Side-chain recognition between an antibody Fv and a RelE/StbE family toxin

The target was a RelE/StbE family addiction module toxin from the Parcubacteria group: MRYLITEEGLKTFKLLPKSIQKRILNKLDFIFENDNPLNFAKKLNYFEYGEYRMRIGDYRASFDVKKNVAYFLKFGHRKDIYK

The starting binder was an antibody Fv: VH: EVQLVQSGAEVKKPGESLKISCKGSGYKSSNIWSGWVRQMPGKGLEWMGMIDRVDSDTRYSPSFQGQVTISADKSITTAYLQWSSLKASDTAMYYCARSGDEYGPGVYDPWGQGTLVTVSS VL: DIVMTQTPLSSPVTLGQPASISCRSSQSLLDDDGNNLLSWLQQRPGQPPRLLIYKASNRFSGVPDRFSGSGAGTDFTLKISRVEAEDVGVYYCMQSTEEPYTFGGGTKVEIK

The predicted pose of the binder on its target:
Amino acid sequence: MRYLITEEGLKTFKLLPKSIQKRILNKLDFIFENDNPLNFAKKLNYFEYGEYRMRIGDYRASFDVKKNVAYFLKFGHRKDIYK
Amino acid sequence: EVQLVQSGAEVKKPGESLKISCKGSGYKSSNIWSGWVRQMPGKGLEWMGMIDRVDSDTRYSPSFQGQVTISADKSITTAYLQWSSLKASDTAMYYCARSGDEYGPGVYDPWGQGTLVTVSS
Amino acid sequence: DIVMTQTPLSSPVTLGQPASISCRSSQSLLDDDGNNLLSWLQQRPGQPPRLLIYKASNRFSGVPDRFSGSGAGTDFTLKISRVEAEDVGVYYCMQSTEEPYTFGGGTKVEIK
């Protein structure tokens, strides 16, 4: 499974500190080299922020899956992402 | 499933350094957090801290911050717990355990067999 | 830090009878997903801890159905419906809602 950060996802991603951006990308690269990347994610019951969510330290990333590609929609600190 | 194998028991003197290890097999696990738990003789369990083995995000209990170092190797299979200068009060059993997002943060499974550390004059 | 208070400290039980262990937290264990991040662990004599229950009420794989967890917020209970000889050991609750993660003081279950 590949991943892409959507135009909408980039809006919130670029608000994060540069060091956090680097950590998130390194973690996503590790996860999506795995045979089953969705083992690192929680399926969301309410699709307000996407179908799935990943935890990266105190940060959260939400995404949809279409045709075996994860489309990242939103990034943020756990306190802020679900406003 | 994944087993965690810890390094063997240690007998040390106060002031000596020590690094103990916790190695997992079968690494493609979503259980990327390694936690360390202390059990002093005849006492309960104490959370010492944890490390994300992929990005080295390291968290310490305030009671252990500055007292130990938690680290992981580049292969992400092994976590370490390290003292620069042991005290007699560090005599305890030390467990490692892993968690990931499948069951929730801090939901520890599996656990290592423990490493008994004895520090005496 | 979240203080976890476990009662009783010791639970001597006749074989085949139920046991009940209480765990109370100094603040709510609900996380940002609405889960109570409360685990129950079993430590048999001379063994490492073993996960029994996660998220307050979910029985972990391979755990017998005589173990059940309940509760929410700050008040949680582990029940063993019919204590067997292999259930002897110390039981801990553990919260992972907030760092540092903290344990209850433990409850020793023994056959009388």

The site was largely basic. It comprised helical residues (Arg23, Lys27, Phe30, Asn39, Phe40), strand arginines (Arg53, Arg55, Arg60) and loop residues including Lys42, Asp58 and Tyr82. Target residues carry no prefix here, while binder residues are marked HC (heavy chain) or LC (light chain) and numbered sequentially along each chain. All structures and binding changes were computed rather than measured. Each mutant was made from, and compared with, the incumbent, the best design so far.

With LC D32S, recognition of the target was predicted to deteriorate. This CDR-L1 aspartate had only grazed Arg78 and Tyr82, and the mutant could not be placed reliably, so the contacts left the loss unexplained.

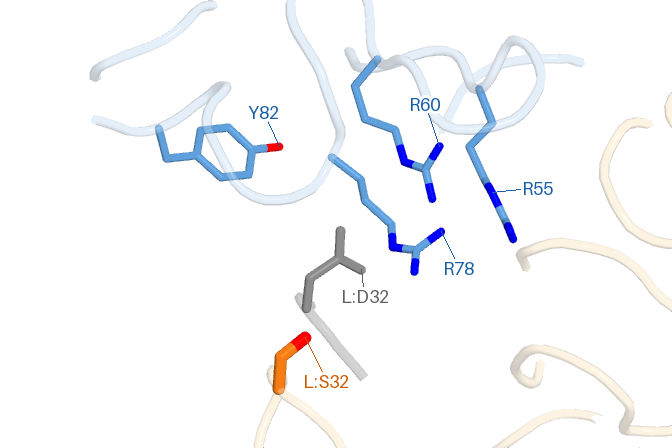
LC D32S near target Arg55, Arg60, Arg78 and Tyr82, with the old side chain gray, the new one orange and target residues blue. The close-ups each come from a single predicted structure, whose polar contacts are dashed; the text counts only contacts that most of the models share.

Modeling suggested that, upon HC D52I, the binder lost affinity. The CDR-H2 aspartate had formed a salt bridge with Lys27. No dependable pose emerged for the mutant, but isoleucine presumably left that lysine without a partner.

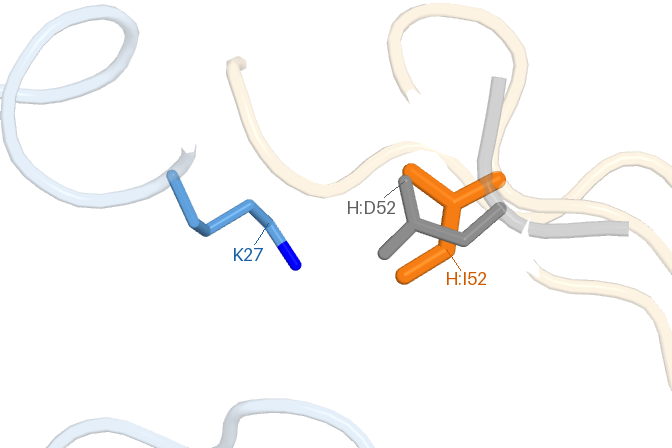
HC D52I, laid onto the incumbent's pose, beside target Lys27.

Predicted binding after HC D57K deteriorated. The aspartate, also in CDR-H2, had rested against Arg23. Lysine there would plausibly be repelled, although the mutant's placement was uncertain.

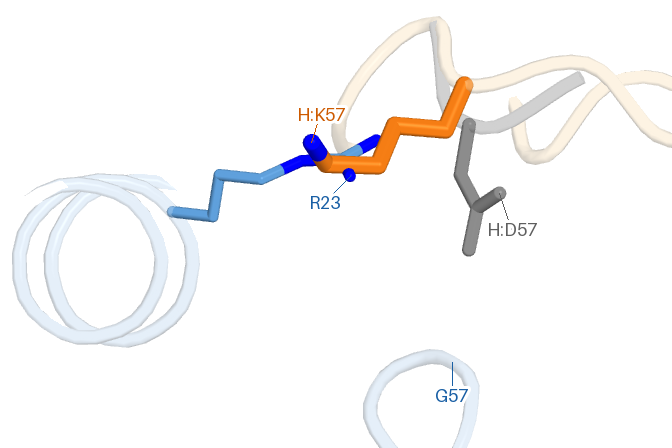
HC D57K, laid onto the incumbent's pose, near target Arg23 and Gly57.

The binder bearing HC D55Q was expected to engage the target less tightly than the incumbent. Its pose was unresolved, but neutral glutamine could not have kept the salt bridge from this CDR-H2 position to Arg23, suggesting that polarity alone was insufficient.

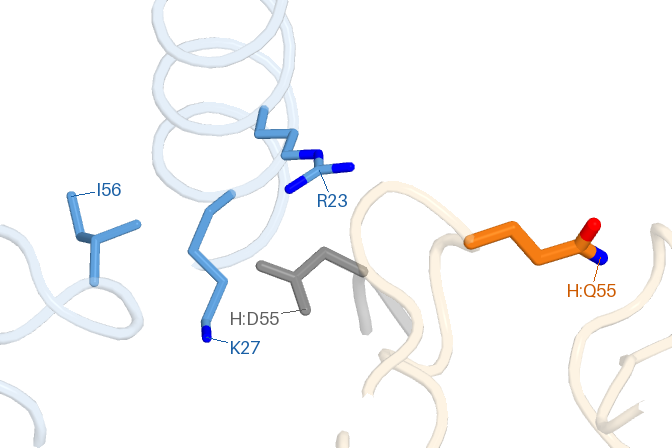
HC D55Q with target Arg23, Lys27 and Ile56.

The model suggested that HC R59Q left affinity lower than before. Here CDR-H2 had supplied the positive half of a salt bridge, to Asp58. Losing that pair was the likely cost, though the mutant gave no trustworthy structure.

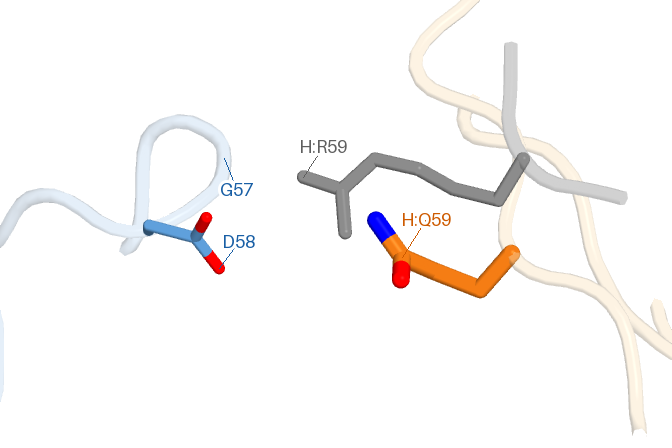
HC R59Q beside target Gly57 and Asp58.

With LC D33Y, recognition was predicted to worsen. The CDR-L1 aspartate had formed salt bridges with Lys42, Arg53 and Arg55. The mutant's geometry remained in doubt, but an uncharged ring seemed a poor match for that basic cluster. The starting design was still the incumbent.

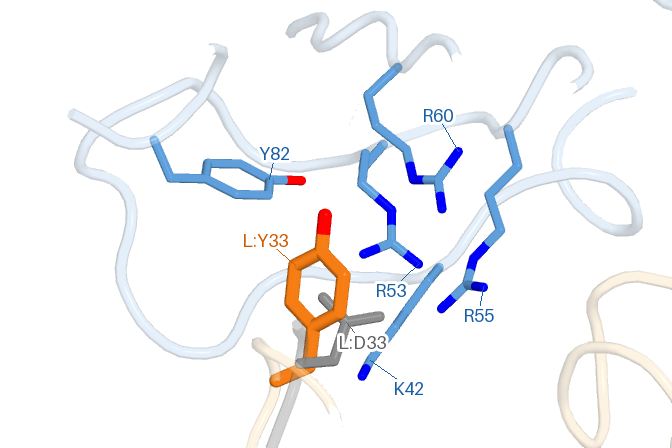
LC D33Y, laid onto the incumbent's pose, among target Lys42, Arg53, Arg55, Arg60 and Tyr82.

Modeling suggested that, upon HC P105E, the binder gained affinity. The CDR-H3 proline had simply lain against Arg55. Glutamate kept that contact and added salt bridges to Arg55 and Arg60, while HC Trp33 also settled against Arg55. Pairing with the strand arginines probably accounted for the gain, and this mutant became the incumbent.

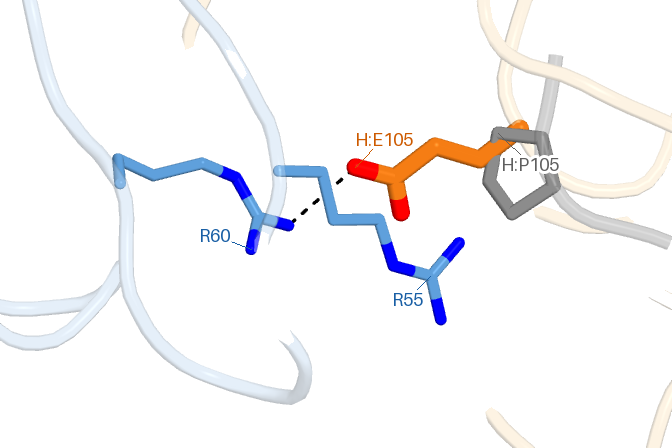
HC P105E with target Arg55 and Arg60.

Computed binding after HC D52R deteriorated sharply. The substitution replaced the acidic partner of Lys27 with a long cation. No reliable pose was found, but together with the isoleucine result this implied that the position needed its carboxylate.

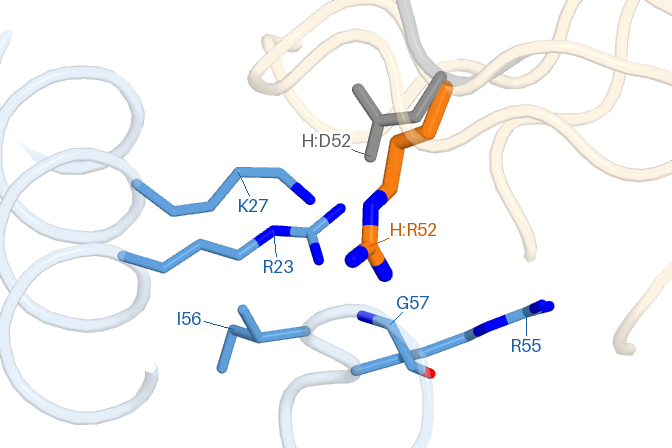
HC D52R, laid onto the incumbent's pose, near target Arg23, Lys27 and Arg55.

The binder bearing LC N35D was predicted to engage the target more tightly than the incumbent. The CDR-L1 asparagine had scarcely reached Lys42, whereas aspartate formed a salt bridge with it. LC Asp31 also paired with Lys42, LC Asp33 packed against it, and HC Glu105 gained a bridge to Arg53. A charge added with little change of shape had apparently tightened the surrounding network, and the substitution was carried forward.

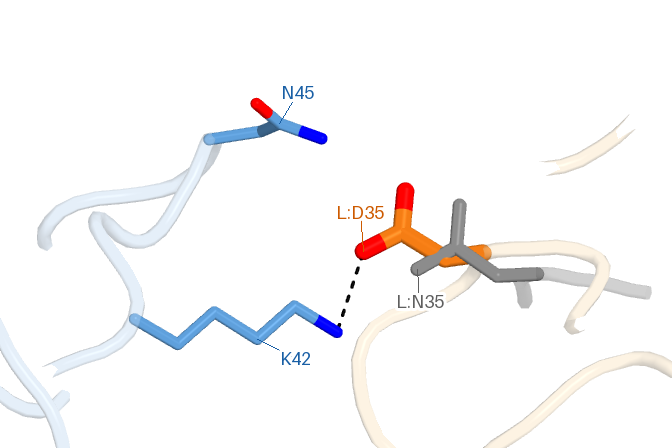
LC N35D beside target Lys42 and Asn45.

The model suggested that HC D57A lowered affinity. In the incumbent, this aspartate both lay against Arg23 and formed a salt bridge with it; alanine merely brushed Arg23 and Gly57. New contacts elsewhere, including a bridge from LC Asp32 to Arg53, did not compensate. As with lysine at this position, removing the acid seemed to be the cost.

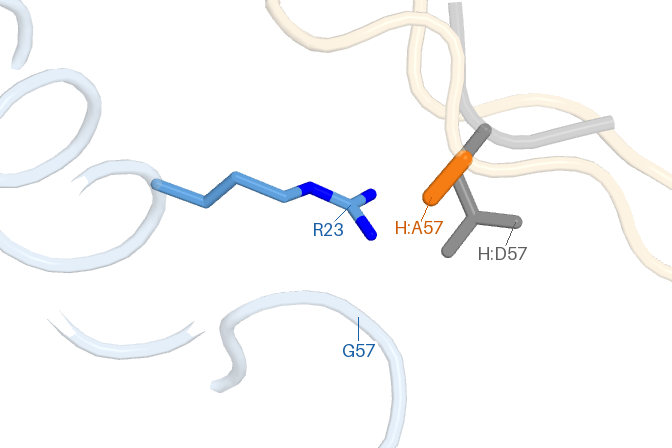
HC D57A with target Arg23 and Gly57.

With HC E102K, recognition was predicted to improve. The CDR-H3 glutamate had made only glancing contact with Asn39 and Ala41, whereas lysine donated a hydrogen bond to Asn39. HC Asp101 gained a hydrogen bond to the Arg55 backbone, and HC Ser29 lost one to Asn34. Even on this basic surface, an unpaired acid appeared less useful than a well-placed donor. The mutant became the incumbent.

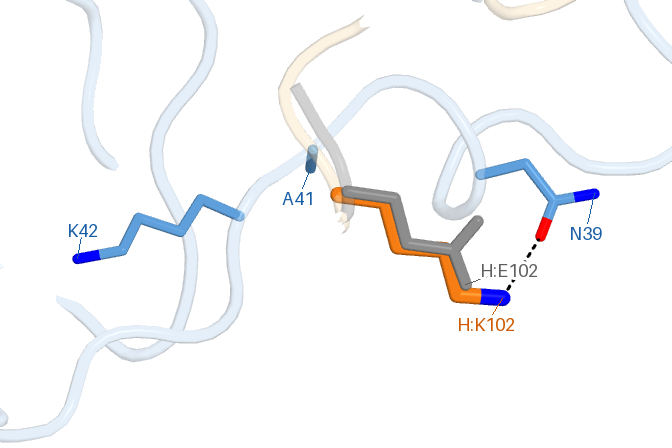
HC E102K near target Asn39, Ala41 and Lys42.

Modeling suggested that, upon HC V54L, the binder suffered a large loss of affinity. Valine and leucine at this CDR-H2 position both packed against Lys27 and Phe30, but HC Asp57 lost its packing against Arg23. The larger side chain may have displaced the loop, although the contacts hardly explained so great a change.

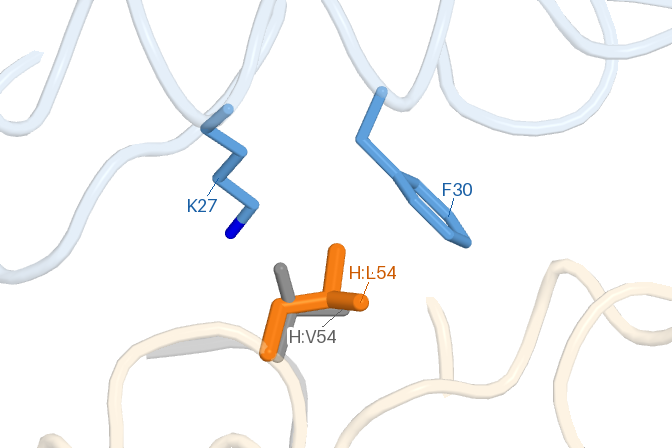
HC V54L with target Lys27 and Phe30.

Predicted binding after LC D33E improved. By this stage the aspartate paired with Lys42, touched Leu44 and hydrogen-bonded to Asn45. Glutamate kept the Lys42 bridge, the Leu44 contact and a hydrogen bond from its backbone to Asn45, while adding salt bridges to Arg53 and Arg60 and a hydrogen bond to Tyr82. The extra methylene presumably carried the charge farther into the basic cluster, outweighing the loss of other Asn45 contacts and of the bond from HC Asp101 to the Arg55 backbone. The substitution was retained.

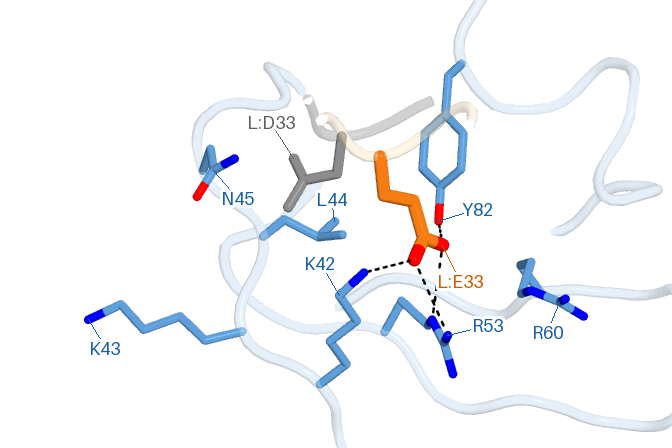
LC D33E among target Lys42, Leu44, Asn45, Arg53, Arg60 and Tyr82.

The binder bearing LC E33Y was expected to engage the target far less tightly than the incumbent. Tyrosine still lay against Leu44, Arg53 and Tyr82 but made none of the glutamate's salt bridges or hydrogen bonds, and HC Asp101 lost its bridge to Arg53. Both tyrosine mutants thus suggested that packing could not replace charge here.

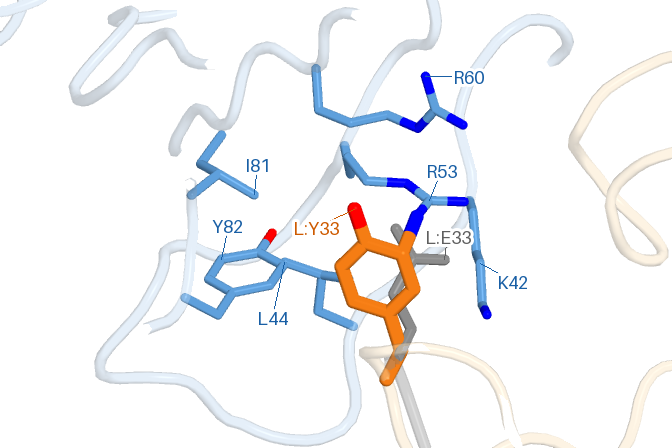
LC E33Y among target Lys42, Leu44, Arg53, Arg60 and Tyr82.

The model suggested that HC E105D left affinity about where it was. Aspartate preserved the bridges to Arg53, Arg55 and Arg60 and the packing against Arg55, while HC Asp101 rearranged its contacts. Charge seemed to matter more than length at this position, and the incumbent kept its glutamate.

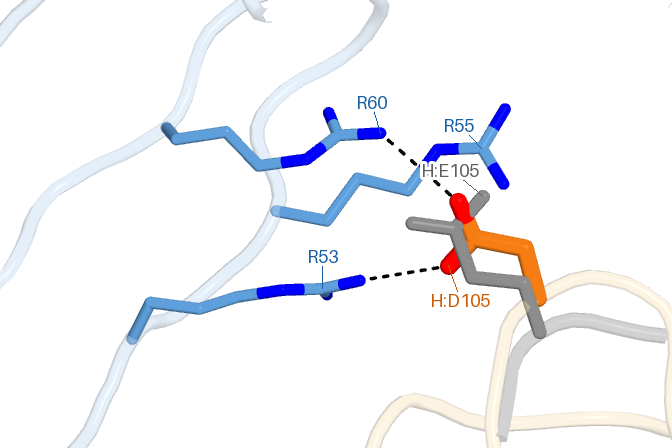
HC E105D with target Arg53, Arg55 and Arg60.

With HC S30V, recognition was predicted to deteriorate. Serine and valine at this CDR-H1 position both sat against Asn39 and Phe40, so the contacts offered no clear cause. A branched, nonpolar side chain may have fitted less well beside the asparagine.

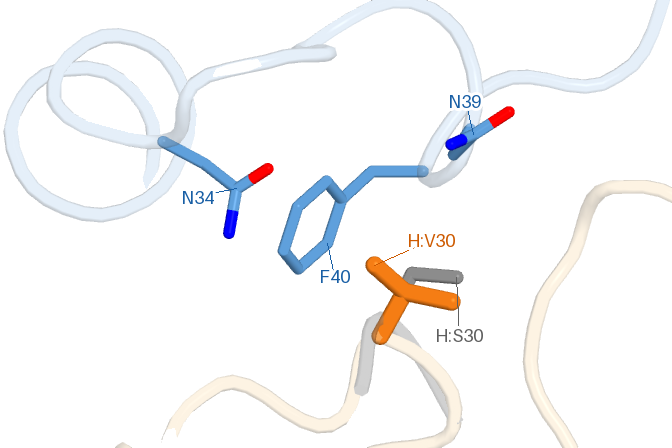
HC S30V near target Asn34, Asn39 and Phe40.

Modeling suggested that, upon LC D32F, the binder roughly retained its affinity. Phenylalanine packed against Arg60, Arg78 and Tyr82, whereas aspartate had only skirted the latter two. The ring's packing may have offset the lost charge in a way that serine could not. The incumbent was unchanged.

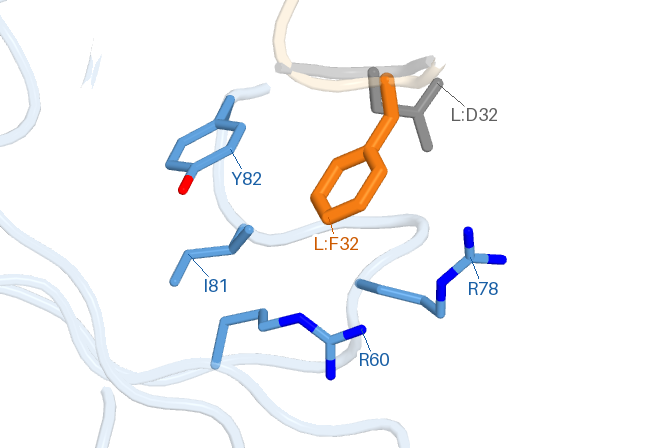
LC D32F with target Arg60, Arg78, Ile81 and Tyr82.

The best design of the series carried HC E102K/P105E and LC D33E/N35D. Its interface was modeled with confidence, and its predicted binding was far better than that of the starting design.

Its sequences were: VH: EVQLVQSGAEVKKPGESLKISCKGSGYKSSNIWSGWVRQMPGKGLEWMGMIDRVDSDTRYSPSFQGQVTISADKSITTAYLQWSSLKASDTAMYYCARSGDKYGEGVYDPWGQGTLVTVSS VL: DIVMTQTPLSSPVTLGQPASISCRSSQSLLDDEGDNLLSWLQQRPGQPPRLLIYKASNRFSGVPDRFSGSGAGTDFTLKISRVEAEDVGVYYCMQSTEEPYTFGGGTKVEIK

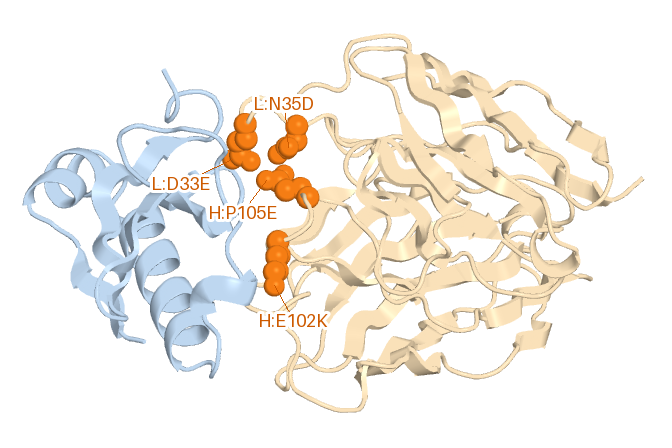
The final complex, with the target pale blue, the binder pale orange and side chains that differ from the start as orange spheres.

Overall, the predictions favored acids placed within reach of particular basic residues. The strand arginines were served by either acid at HC 105, and Lys42, Arg53 and Arg60 together by the longer glutamate at LC 33, with aspartate at LC 35 adding support at Lys42. In CDR-H2, the favored arrangement was aspartate at HC 52, HC 55 and HC 57, facing Lys27 and Arg23, and arginine at HC 59, facing Asp58.

Acids without a close partner were more replaceable: lysine was preferred at HC 102, near Asn39, and LC 32 tolerated phenylalanine, though not serine. Against Phe30 and Phe40, the predictions favored the smaller residues tried, valine at HC 54 and serine at HC 30. They weighed against adding bulk at those two positions, neutralizing or reversing a paired charge, and trading a network of salt bridges for aromatic packing.